Tuning a minibinder against a Chitinophagaceae DUF4890 protein

This site asks one binder to satisfy two kinds of chemistry. The target, a DUF4890 domain-containing protein from Chitinophagaceae, presents a greasy N-terminal helix alongside a surface rich in arginine. Arginine complicates matters further, since its charged tip can pair with acids while its long stem can lie against nonpolar groups.

Target sequence, possibly one domain of the protein: MKKLLVLVAIFTTVLMSNANAQGGNFGDPAAMKARYLERTKPALIEKTKLSPELADKVLEISWEAQSKLRGPGMRDMSADERKKKQDEATTEATAKYKAIPLTADQIKAVNDFFEEQRQLRQQRQNGN

Starting binder, 93 residues in three helices: SYEMIVRALKKILREDPALVYDTANVFEFILVSMLRGVEKKIEEIENMPDYNARSEQMLKYYLGAREFLFDAFEKLDELRKLVDRLYEEVKNE

Here is the predicted structure of the unmutated complex.
């Protein structure tokens, strides 16, 4: 009983650690970007072994690429059309990764990381 | 603080490890349920026949909520990893 209250407090505190920083305006693009960067950078570095500086550049490029997949242009797309749009965004981002520059092995690791993230989000949305 | 969280988790893991894992599963279920609701709202707004500036502002709101949930999922994943490491430590005491 007391153990459960302690666990609930721990999990709530950890999961909500950034919720109090802004007061709840989820529609602010700068806040969305900041949460994306903070959430994604440690996992990207762990998976790809990029330096923090290279990871920052990758995340800026990936945020811009993902932003193109948002908004009203997406409303009538089938799953196949969305996949094609995602592949086009990945191709465009890959060209920008080369310009940083990243090596071919680093680019593969980065693209694999983002694909894994997309699959995890789909699984969680589908109740897995 | 981090050290207080670690100490509390280890104490409970020694006494009732199942309770720790069950708690993580309940929080994951809550996050999944919230994510499903947010994704449904995003789809509804994206498919509105009269998309306008109000629809765009609502979409930005729910996209932000989704990013918050993705952050919470990542923090839950890291907390599960910490729990696993601490459980191994208490088993080796």
């Amino acid at each position: 009983m007391k153990k459960l209250l302690v666990l609930v407090a721990i999990f709530t505190t950890v999961l909500m650690s950034n919720a109090n920083a802004q007061g709840g305006n989820f529609g602010d693009p700068a806040a969305m970007k900041a949460r994306y960067l903070e959430r994604t950078k440690p996992a990207l570095i762990e998976k790809t072994k990029l330096s923090p500086e290279l990871a920052d550049k990758v995340l800026e490029i990936s945020w811009e690429a993902q932003s193109k997949l948002r908004g009203p242009g997406m409303r009538d797309m089938s799953a196949d059309e969305r996949k094609k749009k995602q592949d086009e965004a990945t191709t465009e981002a890959t060209a920008k990764y080369k310009a940083i520059p990243l090596t071919a092995d680093q680019i593969k690791a980065v693209n694999d990381f983002f694909e894994e993230q997309r699959q995890l989000r789909q699984q969680r949305q589908n109740g897995n | 603080s981090y050290e207080m969280i670690v100490r509390a988790l280890k104490k409970i893991l020694r006494e009732d490890p199942a309770l720790v894992y069950d708690t993580a599963n309940v929080f994951e279920f809550i996050l999944v349920s919230m994510l499903r609701g947010v994704e449904k709202k995003i789809e509804e707004i994206e498919n509105m026949p009269d998309y306008n500036a109000r629809s765009e502002q609502m979409l930005k709101y729910y996209l932000g909520a989704r990013e918050f949930l993705f952050d919470a999922f990542e923090k839950l994943d890291e907390l599960r990893k910490l729990v696993d490491r601490l459980y191994e430590e208490v088993k080796n005491e």

Every structure and outcome here is computed, coming from a model that predicts the complex and rates its interface, and none is measured.

At the start, the binder's first helix and parts of the other two cover the target's hydrophobic stretch from V6 to M16. The third helix also reaches target F26, R39, R121 and R124. Each trial alters the working design, the best so far, and is compared with it. Mutations always refer to the binder.

Trial 1 makes M48→D and F70→E, and predicted binding is about unchanged. Position 48, in a loop, loses a backbone hydrogen bond to target R75. On the third helix, F70 lay against target R39 and R121, whereas the glutamate forms a salt bridge with R121. Charge pairing may compensate for lost packing, but the starting binder remains the working design.

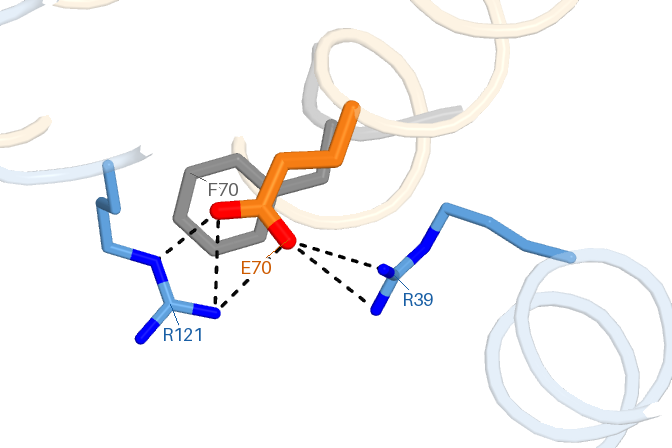
F70→E beside target R39 and R121, with the old side chain gray, the new one orange and the target blue, as in all the close-ups. In every panel, a dashed line is a polar contact in that particular model; the description keeps to bonds found in a majority of the models.

Trial 2 combines I12→F, A24→K, Y61→V and F70→R, and is predicted to weaken binding. The model cannot place the variant reliably, so only the old contacts offer clues. Binder A24 touched target F11, an awkward neighbor for lysine, and an arginine at 70 would face other arginines. Larger I12 and smaller Y61 replacements could also disturb packing on target L7 and F26, respectively.

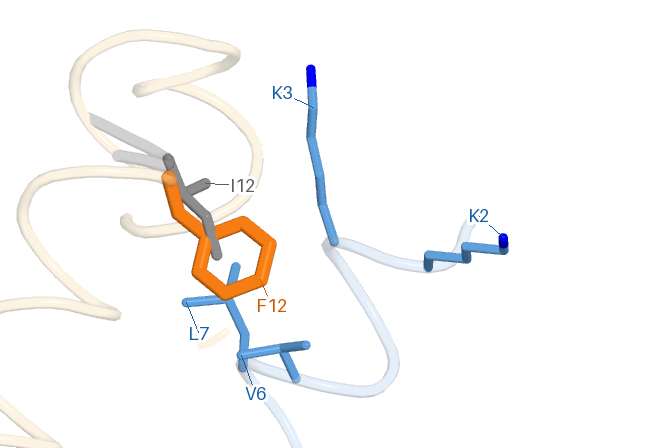
I12→F near target K3, V6 and L7, with the variant laid onto the earlier pose.

Trial 3, with P49→E, L59→N, L76→V and L79→F, is inferior by the score and yields no dependable pose. Binder positions 49 and 59 only grazed the target, but both third-helix leucines, L76 and L79, rested on target F11. Shortening one and enlarging the other may spoil that fit.

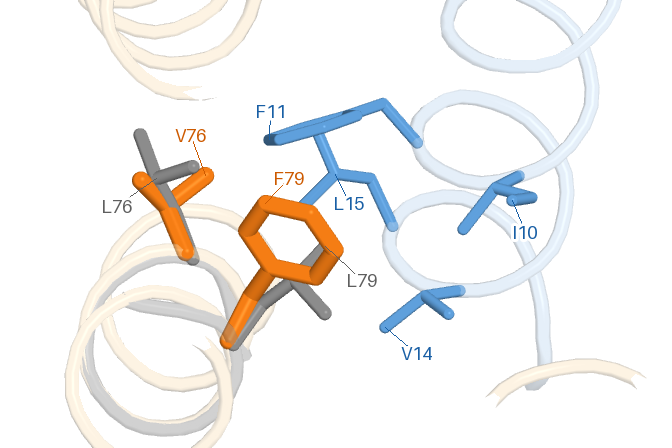
L79→F and L76→V near target F11 and V14, with the variant laid onto the earlier pose.

Trial 4 introduces D16→N, L19→A, F27→I and F70→L. Predicted binding weakens, and the docking becomes uncertain. On the binder's second helix, L19 covered target K3 and L7, while F27 spanned target V8, F11 and L15. Smaller side chains plausibly leave this surface underfilled, although no single mutation can be blamed.

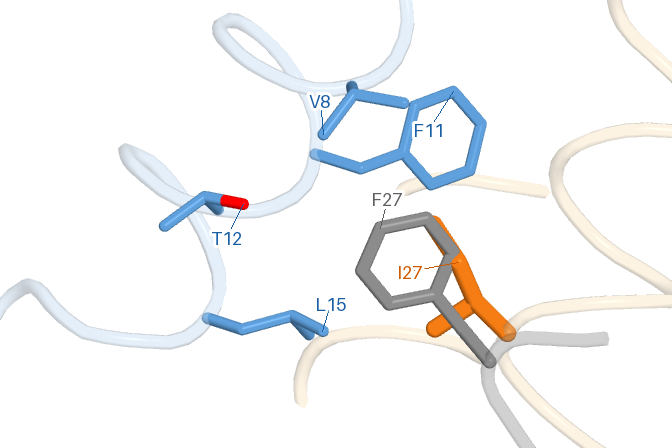
F27→I beside target V8, F11 and L15.

Trial 5 tries E46→R, P49→K and F68→I, and scores about level with the working design. The pose shifts: binder R46 pairs with target E64, and position 68 exchanges target M16, A19 and F26 for M32. Contacts with target P72, R75 and Q125 disappear. The rearrangement brings no net gain and is not kept.

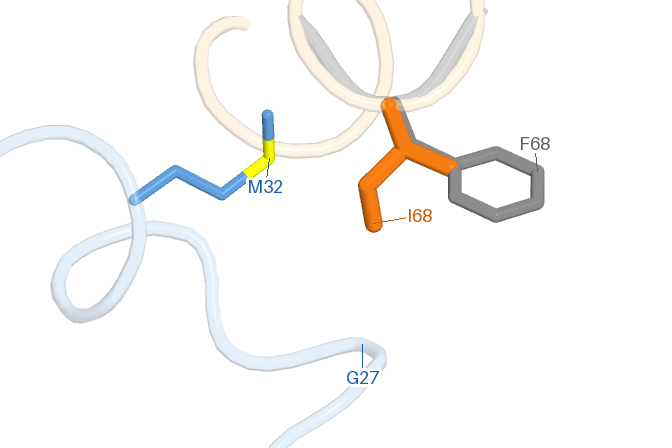
F68→I near target G27 and M32, with the old binder laid onto the new pose.

Trial 6 brings I12→E, E39→D and P49→Q, with no real change in predicted binding. Binder E12 still lies along target K3 and L7 but loses V6, and D39 hydrogen-bonds to target Q125. Position 12 may tolerate an acid because it borders a lysine at the end of the greasy stretch. These mutations are also left behind.

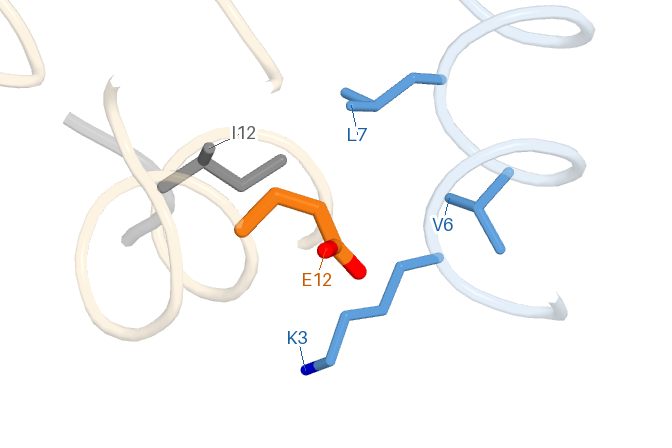
I12→E beside target K3, V6 and L7.

In trial 7, T23→Q, F27→L and D71→Q are predicted to weaken binding. No trustworthy pose emerges. Binder T23 sat against target L7 and F11, where a longer polar side chain may fit poorly, and F27 again loses its ring. Binder D71 had made only marginal contact.

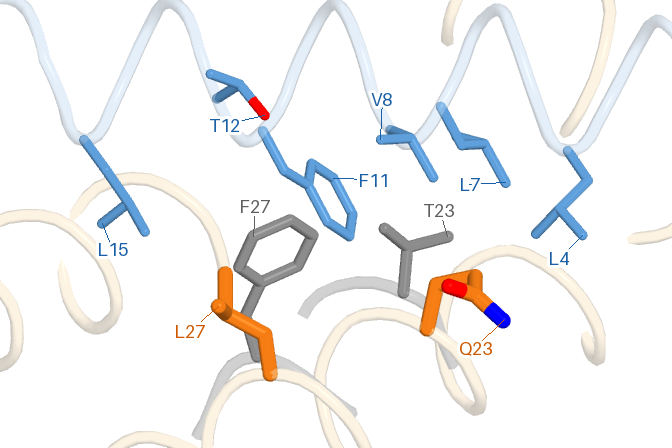
T23→Q and F27→L along target L7, V8, F11 and L15.

Trial 8 makes E15→Y, K60→V and K75→L, and is inferior by the score, with the binder's placement unresolved. The tyrosine removes an acid that paired with target K3, a possible cost. Binder K60 touched target G27, and K75 lay across target V14 and L15. Leucine looks reasonable beside those two, but the combined result cannot test it separately.

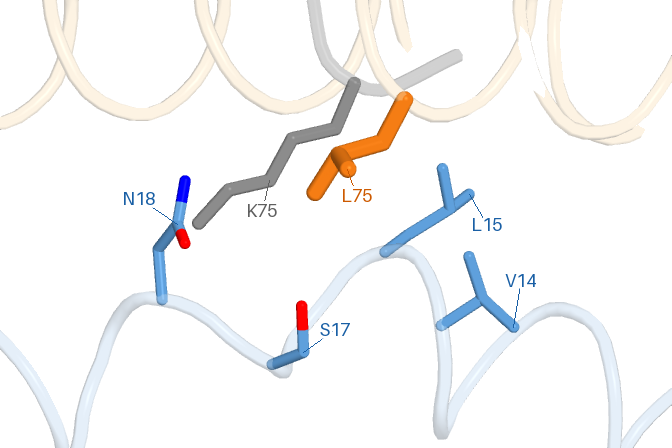
K75→L near target V14, L15 and S17.

Trial 9 joins E39→D, L76→R and L79→Y. Binding is predicted to weaken, and the model finds no convincing arrangement. Since D39 was tolerated in trial 6, suspicion falls on the binder's leucines. Their replacements would bring a charge and a hydroxyl to the nonpolar patch at target F11 and V14.

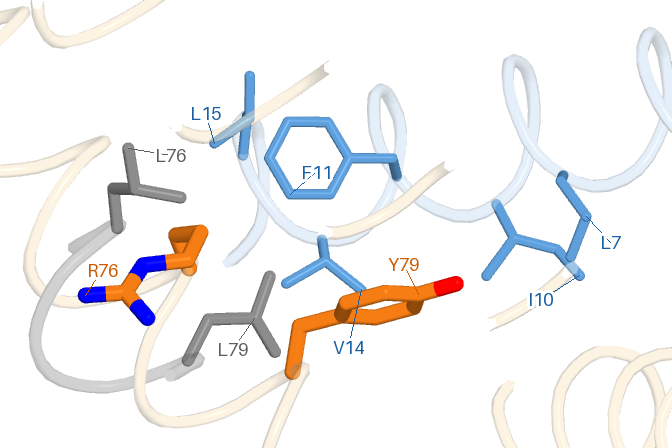
L79→Y and L76→R near target F11 and V14.

Trial 10 introduces D16→E, E28→H, F70→W and E74→D, and is predicted to strengthen binding greatly. The longer acid at loop position 16 reaches target K3 to form a salt bridge, while binder H28 merely brushes the target's C-terminus. W70 retains the contacts with target R39 and R121 and adds L120 and R124, as suits a broad ring among long side chains. Binder D74 stays against target R39 and gains a salt bridge to R124. The credit cannot be divided, and all four mutations enter the working design.

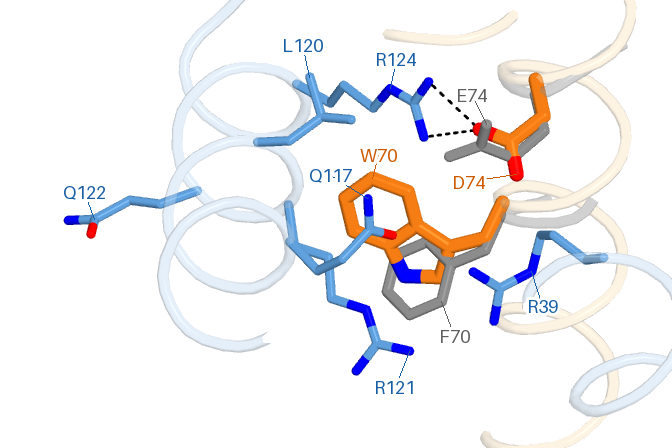
F70→W and E74→D among target R39, L120, R121 and R124.

Trial 11, with L19→F, L59→Y and K60→L, is superior by the score. Early in the binder's third helix, Y59 extends a contact with target G71 to include R70, and L60 settles against target G27. Elsewhere, binder K75 gains a hydrogen bond to target S17. F19, however, keeps only target K3, losing L4 and L7, so the benefit may come from the other sites. All three are carried forward.

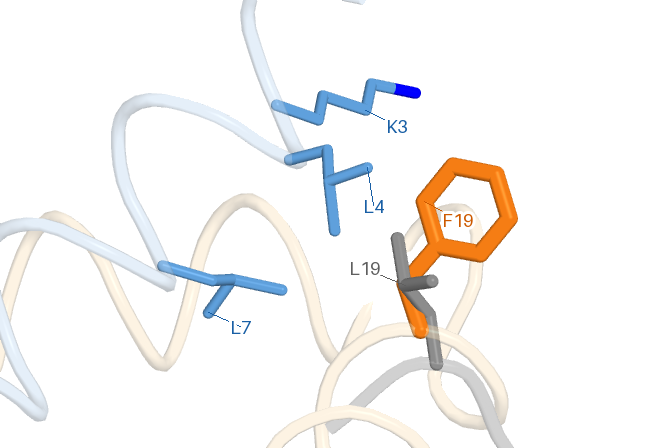
L19→F beside target K3, L4 and L7.

Trial 12 makes M48→D, Y59→K, L60→E and W70→I. Predicted binding falls sharply, and no reliable pose remains. Three recently adopted side chains go at once. Lysine at 59 would approach target R70 with a like charge, and isoleucine at 70 offers target R39 and R121 neither a ring nor an acid. Either could contribute.

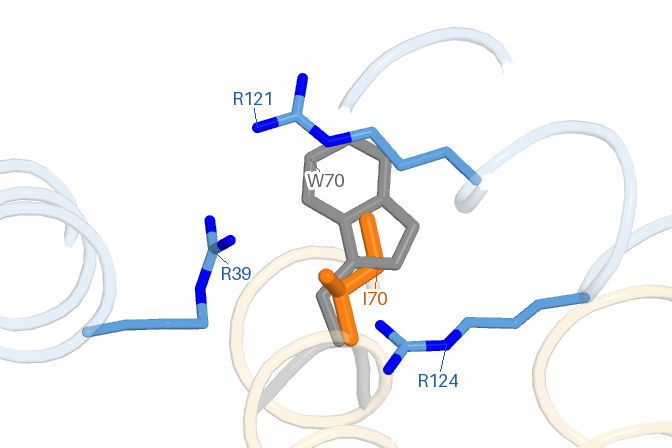
W70→I near target R39, R121 and R124, with the variant laid onto the earlier pose.

Trial 13 combines L35→M, E46→A and L79→T, and is far inferior by the score. In the working design, binder E46 has come to form a salt bridge and a backbone hydrogen bond with target R82, and both vanish with alanine. Binder M35 slips off target R124, and T79 keeps target F11 but loses V14. The cost may be spread across these separate patches.

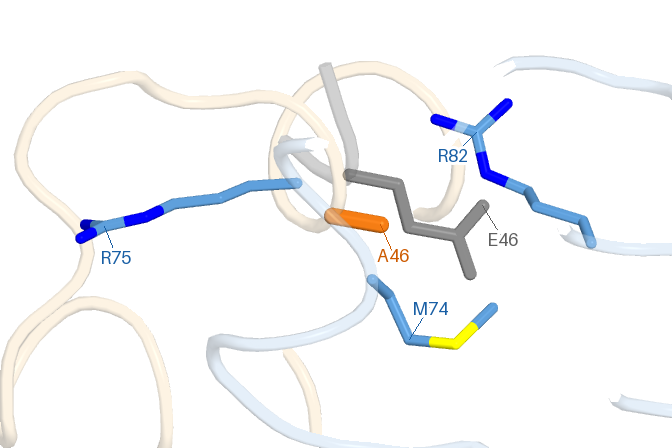
E46→A near target M74, R75 and R82.

Trial 14 pairs F27→L with F73→V and is predicted to weaken binding greatly. Binder L27 touches only target F11, where the ring also reached V8 and L15. V73 still contacts target R124, though with a smaller side chain. Lost coverage of the hydrophobic helix is the clearer suspect, but position 73 may share the blame.

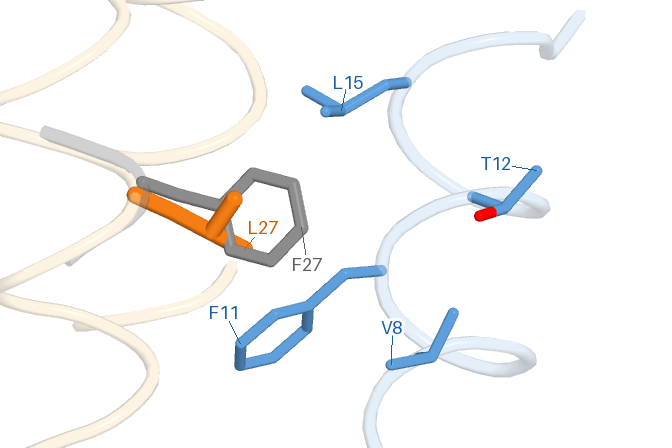
F27→L beside target V8, F11 and L15.

Trial 15 makes F73→L and D74→K, and the result is far inferior by the score. Both new side chains touch target R124, but position 74 loses its salt bridge and now brings positive charge to an arginine. Binder V32, L35 and R36 also lose contacts near the target's C-terminus. Charge reversal is a likely cause, though the F73 ring has again been removed too.

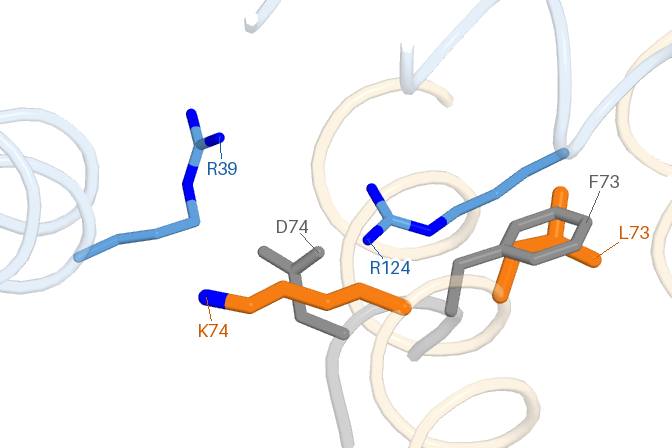
D74→K and F73→L near target R39 and R124.

Trial 16 introduces Y61→F, G64→N and W70→E, leaving predicted binding essentially level. Binder F61 stays on target F26. N64 hydrogen-bonds to target R35 and to the backbone of F26, D28 and M32, while E70 forms salt bridges with target R121 and R124. Hydrogen bonds from binder R36 and K75 are lost. New polar contacts must repay the cost of shedding water, which may explain why they bring no advantage. The working design stands.

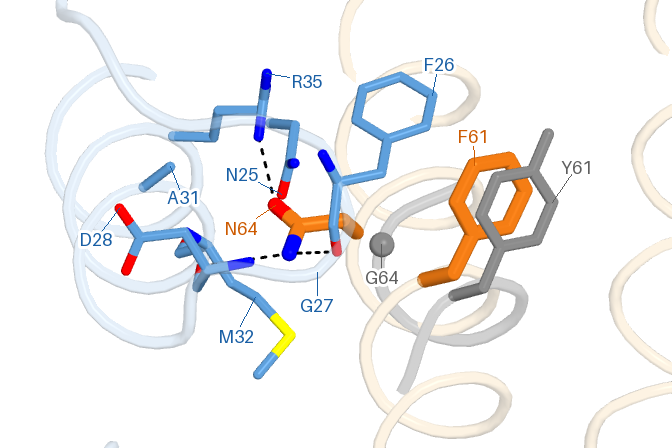
G64→N and Y61→F near target F26, D28, M32 and R35.

In trial 17, G37→A and G64→A are predicted to strengthen binding. Binder G64 scarcely reached the target, but the added methyl group nestles against target F26 and M32, and nearby binder E67 gains a salt bridge to target R35. A37 makes no steady contact. Alanine favors helices more than glycine does, so either mutation may also steady the binder's fold. Both are kept.

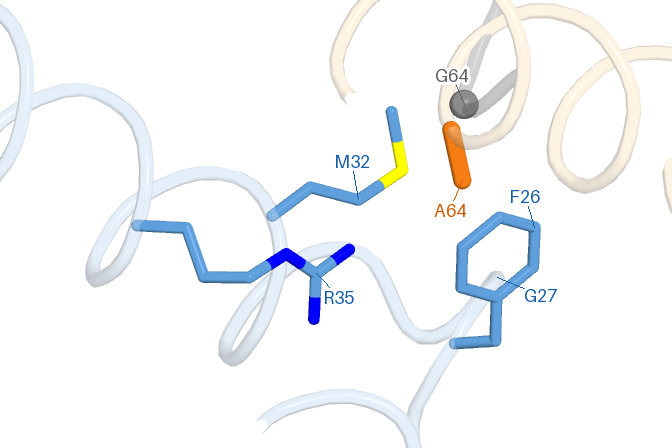
G64→A beside target F26, M32 and R35.

Trial 18 tries F27→V and P49→Q, and is inferior by the score. Like leucine before it, valine at 27 holds target F11 but misses V8 and L15. Position 49 loses a backbone hydrogen bond to target R75. Because Q49 was tolerated in trial 6, albeit in an earlier design, the missing ring is the likelier cause.

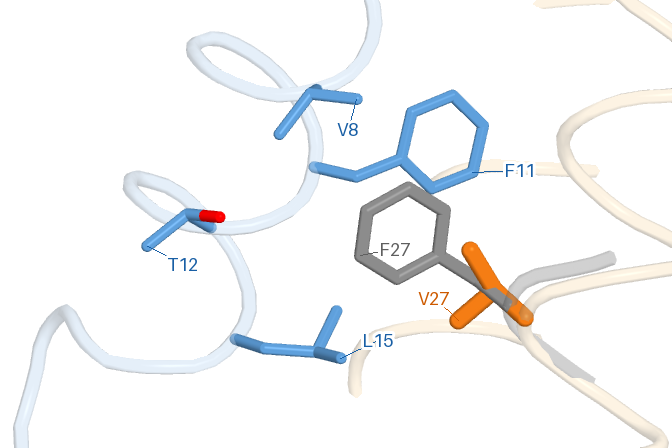
F27→V beside target V8, F11 and L15.

The best design is the one from trial 17, which carries D16→E, L19→F, E28→H, G37→A, L59→Y, K60→L, G64→A, F70→W and E74→D. It is far superior to the start by the score, and its interface is predicted with confidence.

Final binder sequence: SYEMIVRALKKILREEPAFVYDTANVFHFILVSMLRAVEKKIEEIENMPDYNARSEQMYLYYLAAREFLWDAFDKLDELRKLVDRLYEEVKNE

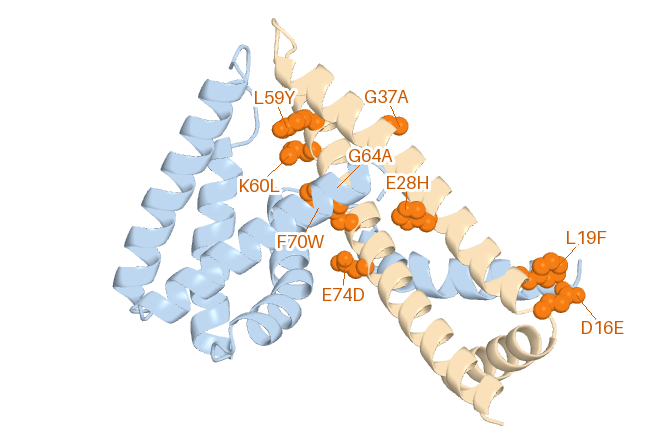
The whole final complex, with the target pale blue, the binder pale orange and the side chains that differ from the start as orange spheres.

Against the target's hydrophobic helix, the predictions favor keeping binder F27 across V8, F11 and L15, supported by small residues at binder positions 23 and 24 and leucines at 76 and 79. Every variant that shrinks F27 or replaces L79 scores worse, although always alongside other mutations. Around target F26, G27 and M32, the preferred binder has L60, an aromatic residue at 61 and a compact A64, with Y59 lying against target R70 and G71.

For the target's basic residues, the predictions favor acids: binder E15 and E16 for K3, E46 for R82, E67 for R35 and R39, and D74 and D77 for R124. Rings accompany them, with binder F73 on target R124 and W70 on target R121, though glutamate also appears tolerable at 70. The changes to avoid, as far as these combined mutations can show, are positive charge at binder positions 70 and 74, aliphatic replacements for the rings at 27, 70 and 73, and charged or polar substitutions facing target F11.